# Reading the interface between a minibinder and a LytTR regulator

The target is a LytTR-family transcriptional regulator from Spirochaetales, or possibly one domain of it. The site is a surface of strands and loops with a helix at its edge.

Target sequence: MQTQIRIEKCERPYCVIHTSEETEGIKTIVEKISMMDESGHKAVITGWDGDYCIQVKQQNILRVYSLDKKVYLECEGEEEPLLLKLRLYEFEELAGRCGWTDFIRISNTDIVNLSKVEKFDMSLSGVVKVNYGNGRFAIVSRRYMNKIKSQILMTRK

Starting minibinder, 63 residues: QRRIIIEVLLITFYETLRTTDDETAWDVFWDGVSWFVTRGELTSDDVDLLFKEARKIVRRLRQ

Structure prediction before any mutation:
């Protein structure tokens, strides 16, 4: 397949495949491109609703948490969490490899998406609550407190 | 049920504080609170109450 880059004024990059026939190979290529961000990194992860496989855009993930030896994705616009078939540390490693820099571990059980945090509630001295929408929150554990306070000072949120 | 969770967490904190050291007691307490928050069983006000009551316990035992 021939490729080229055309530089022109546009709001965001897009791609068009010129083909005489819509083959399964062409459909597969389009699908793979649509799962990438503008930097060419993976932009989605698979979550499970029972037997249903759902592709979740990483920016729509509010929180990743472990409960009863299972890991869950809490997603924007979803009422129920999705099952993630990764351990919490494996998600953390995947996020690092994919350049998903807004996910921060706040405890042994919780990773939050800083881009979706509404506020850090520090109204009680020495306790940090992370509010991530609709009254939902998580707390920063003692072991992670110094890291998170450093992160808060570096951001302007 | 939330009342029972709060009472158990505070009783456990009191006992671990009395029988061990402050660091161990706070680690156990903090982990317990976090665990119930993750389960959706404690509100933000419950967490405030828990930490305020835990701090009162420390002041009484360490005076």
């Amino acid at each position: 397949m021939q490729t080229q880059i055309r530089i022109e004024k546009c709001e965001r990059p897009y791609c068009v495949i010129h083909t005489s026939e819509e083959t399964e190979g062409i459909k597969t290529i389009v699908e793979k491109i649509s799962m990438m961000d503008e930097s060419g990194h993976k932009a989605v992860i698979t979550g499970w609703d029972g037997d249903y496989c759902i592709q979740v855009k990483q920016q729509n993930i509010l929180r990743v948490y472990s409960l009863d030896k299972k890991v869950y994705l809490e997603c924007e616009g979803e009422e129920e969490p999705l099952l993630l078939k990764l351990r919490l540390y494996e998600f953390e490693e995947l996020a690092g490899r994919c350049g998903w820099t807004d996910f921060i571990r706040i405890s042994n059980t919780d990773i939050v998406n800083l881009s979706k945090v509404e506020k850090f509630d520090m109204s009680l001295s020495g306790v940090v609550k992370v509010n991530y929408g609709n009254g939902r929150f998580a707390i920063v554990s003692r072991r992670y407190m110094n890291k998170i306070k450093s992160q808060i000072l570096m951001t302007r949120k | 049920q939330r009342r029972i969770i709060i009472e158990v967490l505070l009783i456990t904190f009191y006992e671990t504080l009395r029988t061990t050291d402050d660091e161990t007691a706070w680690d156990v307490f903090w982990d317990g609170v976090s665990w119930f928050v993750t389960r959706g069983e404690l509100t933000s006000d419950d967490v405030d109450l828990l930490f305020k009551e835990a701090r009162k316990i420390v002041r009484r035992l360490r005076q």

The binder's second helix meets target Tyr65, Leu67, Phe137, Ile139 and Arg142, while its third lies against target Leu124, Val127 and Lys129. All structures and effects here come from computational prediction, not measurement. Each mutant is made from, and compared with, the incumbent: the best design so far.

## 1. T16D

Binder Thr16, in the first helix, has no consistent contact with the target. Changing it to aspartate is predicted to be strongly deleterious, and the mutant cannot be placed reliably. Interface contacts do not explain this, though a new charge might disturb the binder's own fold.

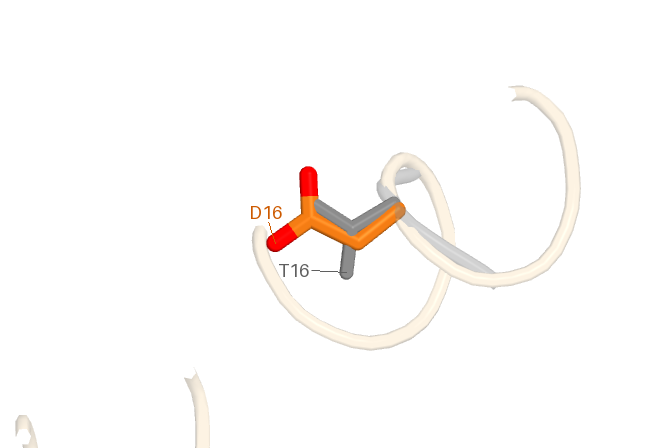
T16D overlaid on the earlier pose, with the old side chain gray and the new one orange; target residues, blue in close-ups, are too distant to appear. Here and below, any dashes link polar atoms that lie close in one sampled model; only those that persist from model to model count as bonds in the text.

## 2. V47I

Isoleucine adds one carbon to binder Val47, which rests against target Lys129 and Phe137 from the third helix. The result is a large predicted loss, with no dependable binding geometry. The space may be too tight for a longer branch.

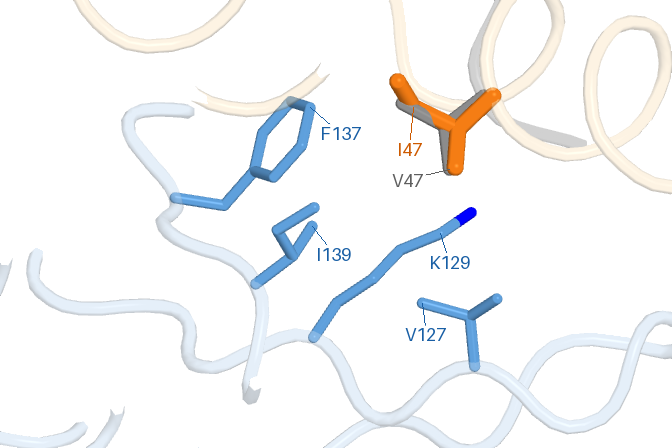
V47I with target Val127, Lys129, Phe137 and Ile139.

## 3. L42H

Leu42, in a binder loop, only grazes target Phe137. Histidine here is computed to be highly unfavorable. It makes fuller contact with Phe137, but binder Trp30 loses its hydrogen bond to the backbone of target Val140. Leucine may help hold the binder's helices in register.

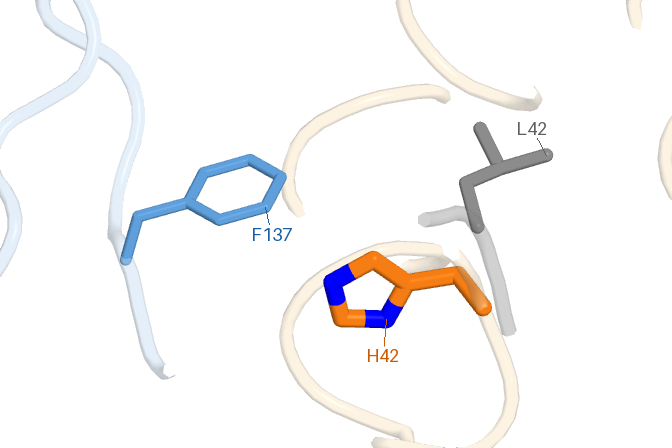
L42H beside target Phe137.

## 4. F51Y

This mutation adds a hydroxyl to binder Phe51, a third-helix residue lying against target Leu124 and Val127. Predicted binding is greatly reduced. Tyrosine hydrogen-bonds to the backbone of target Ser125 but leaves Val127, and binder Asp48 approaches the like-charged target Asp121. The new bond probably cannot repay the disturbed hydrophobic fit.

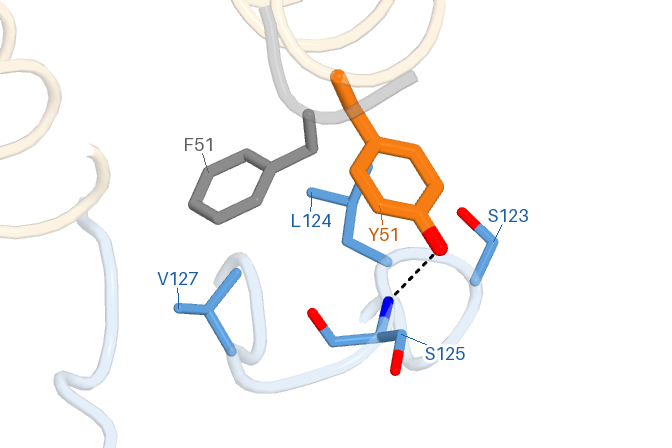
F51Y with target Ser123, Leu124, Ser125 and Val127.

## 5. R55I

Binder Arg55, on the third helix, donates a hydrogen bond to the backbone of target Ser125. The isoleucine mutant is expected to be a much weaker binder, and its placement is uncertain. A likely reason is that a short, nonpolar side chain cannot supply that bond.

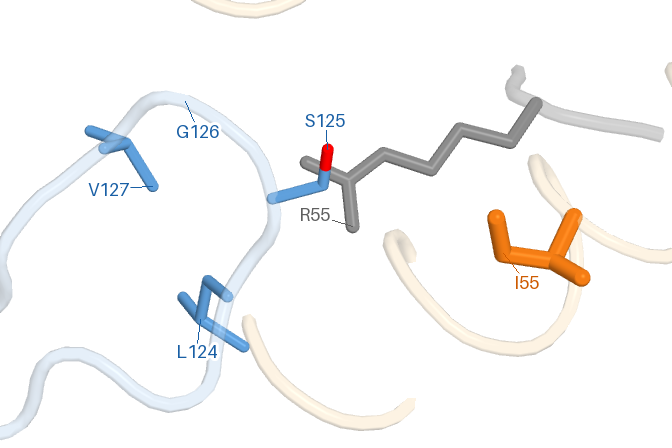
R55I with target Leu124, Ser125, Gly126 and Val127.

## 6. D27A

Alanine replaces binder Asp27, which forms a salt bridge from the second helix to target Arg142. A large predicted loss follows, and no trustworthy arrangement emerges. Negative charge probably helps orient the binder beside target Arg142 and Arg143.

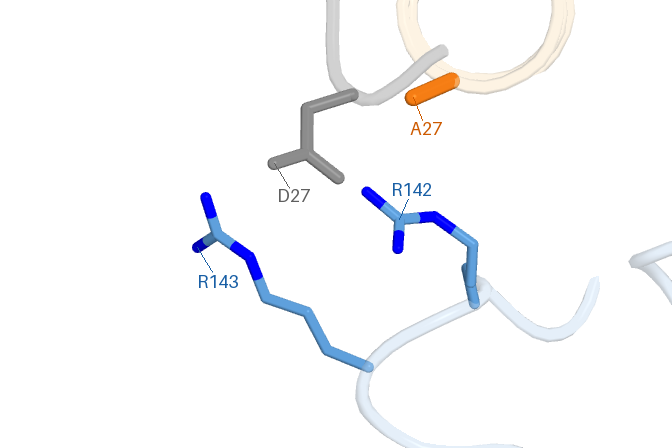
D27A with target Arg142 and Arg143.

## 7. S34Y

Binder Ser34 sits on the second helix against target Ile139. Tyrosine is computed to be very unfavorable, leaving the complex poorly defined. Its ring may be too bulky to let the helix settle onto the target's strands. The starting design is still the incumbent.

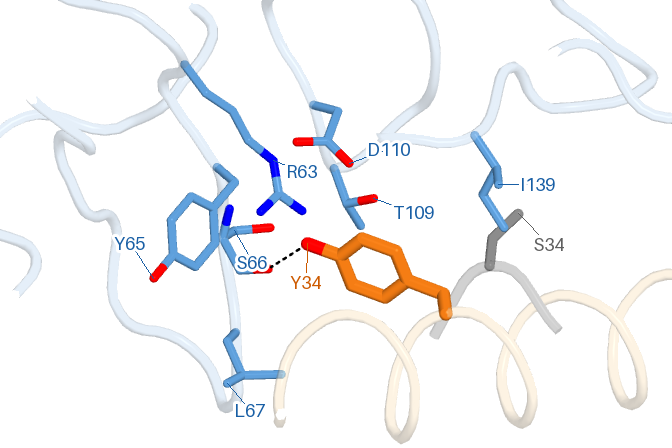
S34Y amid target residues including Tyr65, Leu67, Asp110 and Ile139.

## 8. W35R

Binder Trp35, a second-helix residue that just brushes target Asp68, becomes arginine. Predicted binding is improved, and this mutant becomes the incumbent. Arg35 lies along target Leu67 and forms a salt bridge with Asp68, plausibly matching a hydrocarbon stem and a positive tip to suitable neighbors. Elsewhere, binder Thr38 gains a hydrogen bond to target Arg63. Binder Asp27 loses its bridge to target Arg142, so that exact pairing seems dispensable here.

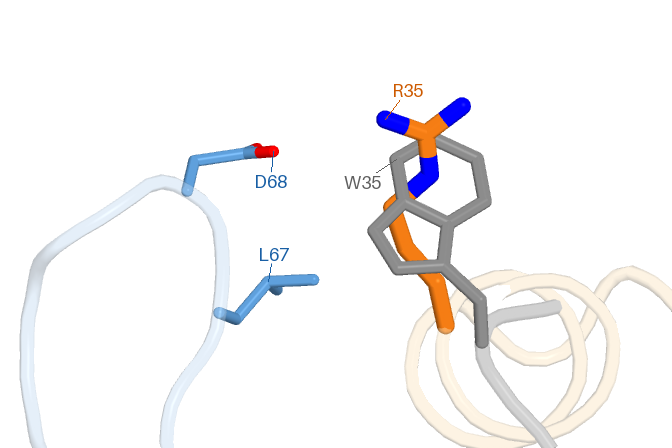
W35R with target Leu67 and Asp68.

## 9. S44I

On the third helix, binder Ser44 hydrogen-bonds to target Lys129 and touches both it and Phe137. Isoleucine is predicted to be strongly deleterious. It keeps these neighbors but loses the hydrogen bonding. Either lost polarity or added bulk could be responsible.

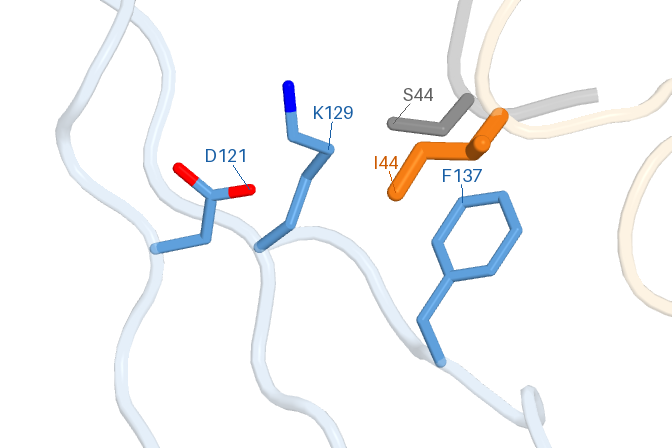
S44I with target Asp121, Lys129 and Phe137.

## 10. W26G

Glycine removes the side chain of binder Trp26, which leans on target Arg142 from the second helix. The mutation is predicted to be neutral and is not kept. Gly26 makes no lasting target contact, while binder Val33 and Ser34 settle against target Ile139. The ring may contribute little, or these shifts may compensate.

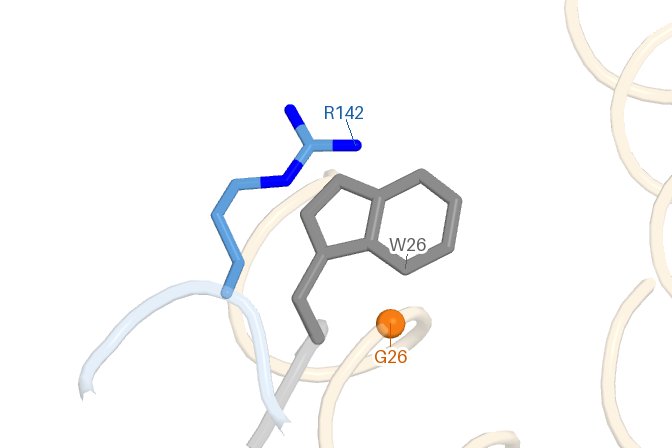
W26G beside target Arg142.

## 11. S44T

Binder Ser44, hydrogen-bonded to target Lys129 and touching Phe137, now becomes threonine. Predicted binding is essentially unchanged, and serine stays. Threonine loses the same hydrogen bonding as isoleucine, so that alone cannot explain S44I. The position more likely needs a small or polar residue.

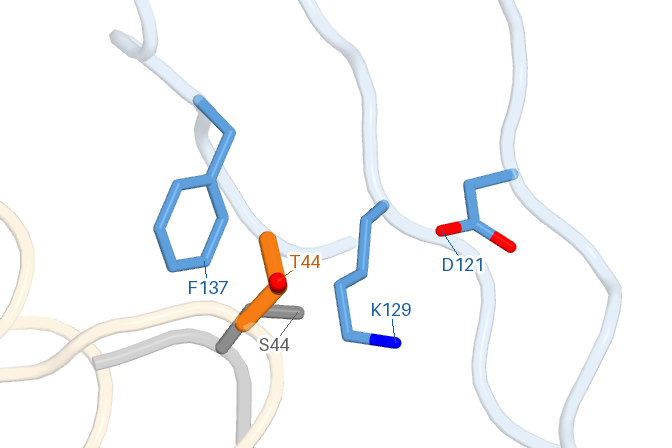
S44T with target Asp121, Lys129 and Phe137.

## 12. W30L

In the incumbent's second helix, Trp30 contacts target Ile139 and Ser141. Leucine is predicted to be neutral and is not carried forward. It touches the same residues, suggesting that the large indole ring is unnecessary.

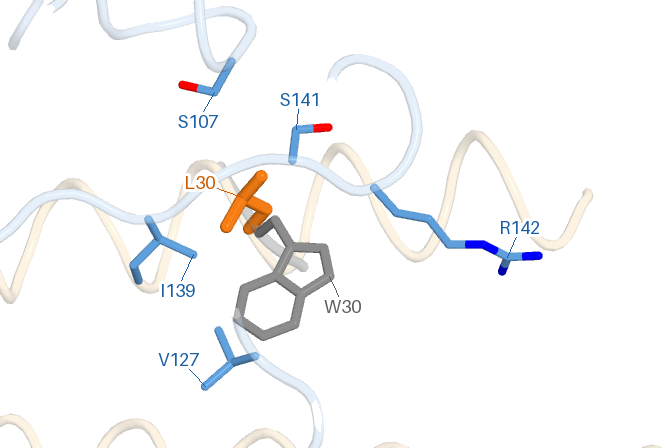
W30L with target Ser107, Val127, Ile139, Ser141 and Arg142.

## 13. K52H

Histidine replaces binder Lys52, which lies against target Leu124 from the third helix. This mutant is expected to be a far weaker binder. His52 scarcely reaches Leu124. Lysine's long, flexible chain may suit this loop better, although that contact alone hardly explains so large an effect.

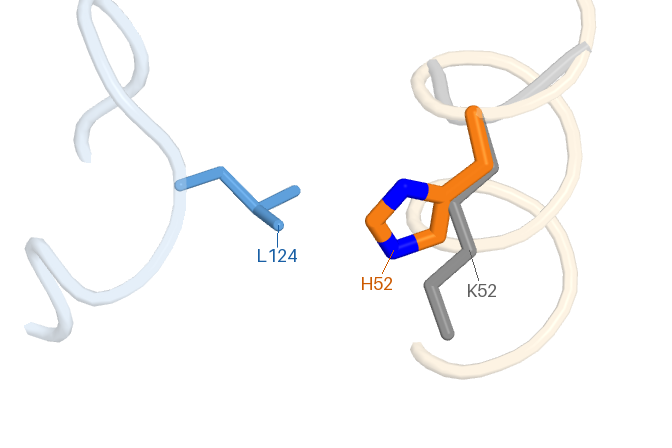
K52H beside target Leu124, with the old binder overlaid on the new pose.

## 14. F51L

Binder Phe51 contacts target Gly126 and Val127 in the incumbent. With leucine in its place, predicted binding is sharply reduced. Leu51 touches target Ser125 and Val127, but binder Asp48 and Lys52 leave target Leu124, and binder Arg55 nears the like-charged target Arg142. Together with F51Y, this suggests that the loop favors a flat, wholly nonpolar ring.

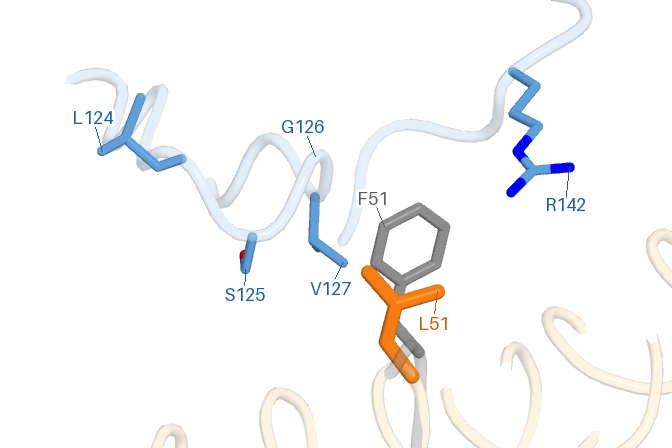
F51L with target Leu124, Ser125, Gly126, Val127 and Arg142.

## 15. W30E

Binder Trp30, resting against target Ile139 and Ser141, becomes glutamate. The change is computed to be favorable and joins W35R in the incumbent. Glu30 keeps the Ser141 contact and hydrogen-bonds to the backbone of target Arg142, while binder Asp48 gains a hydrogen bond to target Ser123. A carboxylate is a good acceptor for a backbone NH, and the target's nearby arginines probably favor its charge. Leucine offers neither feature.

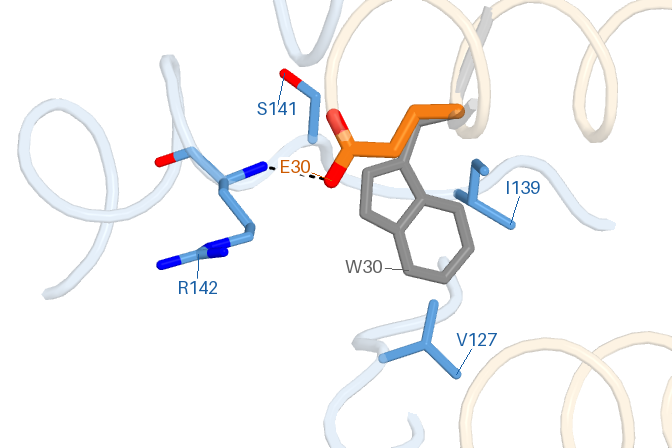
W30E with target Val127, Ile139, Ser141 and Arg142.

## 16. E30Y

Tyrosine replaces binder Glu30, which touches target Ser141 and bonds to the Arg142 backbone. The outcome is a predicted loss, so glutamate stays. Tyr30 spreads across target Ile139, Ser141 and Arg142 without that hydrogen bond. A well-placed acidic group appears to be worth more here than broad contact.

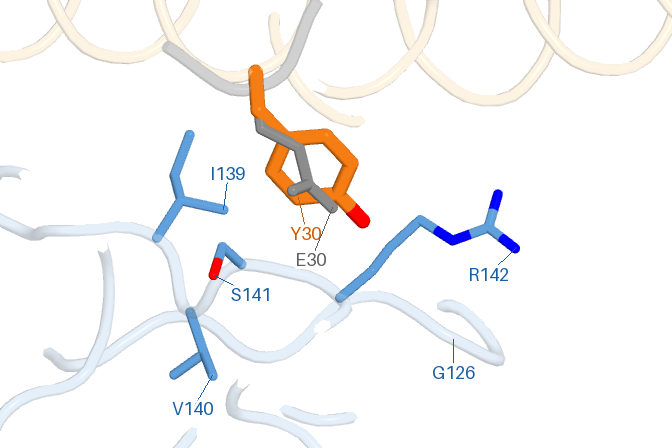
E30Y with target Gly126, Ile139, Val140, Ser141 and Arg142.

## What this target wants from a binder

The best design carries W30E and W35R, which together give a large predicted gain over the start and a confidently modelled interface.

Final sequence: QRRIIIEVLLITFYETLRTTDDETAWDVFEDGVSRFVTRGELTSDDVDLLFKEARKIVRRLRQ

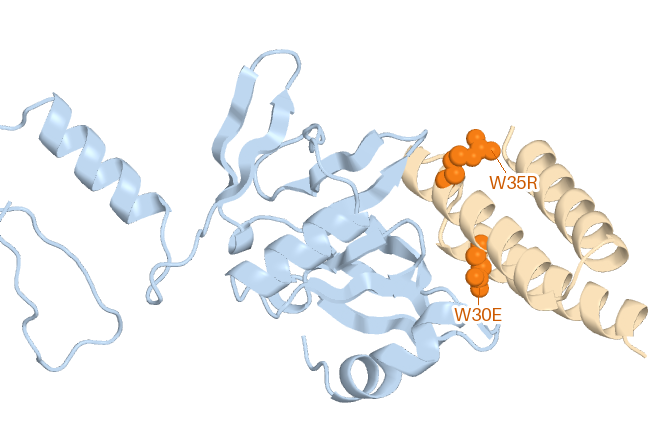
The final complex, with the target pale blue, the binder pale orange and the side chains changed by W30E and W35R as orange spheres.

On the binder's second helix, the predictions favor acidic residues facing the target's basic edge: Glu30 at the backbone of target Arg142, and Asp27, now paired with target Arg143. They prefer small Ser34 to tyrosine, and arginine to tryptophan at position 35. Arg35 still lies against target Leu67 in the final model, though its salt bridge to Asp68 is no longer seen. Binder Val33, Val37 and Thr38 also line the interface but are untested, while Trp26 appears dispensable.

On the third helix, the predictions favor serine or threonine at 44 and compact Val47 beside target Lys129 and Phe137. Binder Phe51 supplies a nonpolar ring against target Val127, while the long, basic Lys52 and Arg55 reach the loop around target Ser125. Binder Asp48, also untested, pairs with target Lys129.

The computed losses argue against extra bulk at binder positions 34 and 47, isoleucine at 44 or 55, tyrosine or leucine at 51, histidine at 52, and removal of the acids at 27 and 30. Binder Thr16 and Leu42 also deserve care, since mutations with little apparent role at the interface can still greatly reduce predicted binding.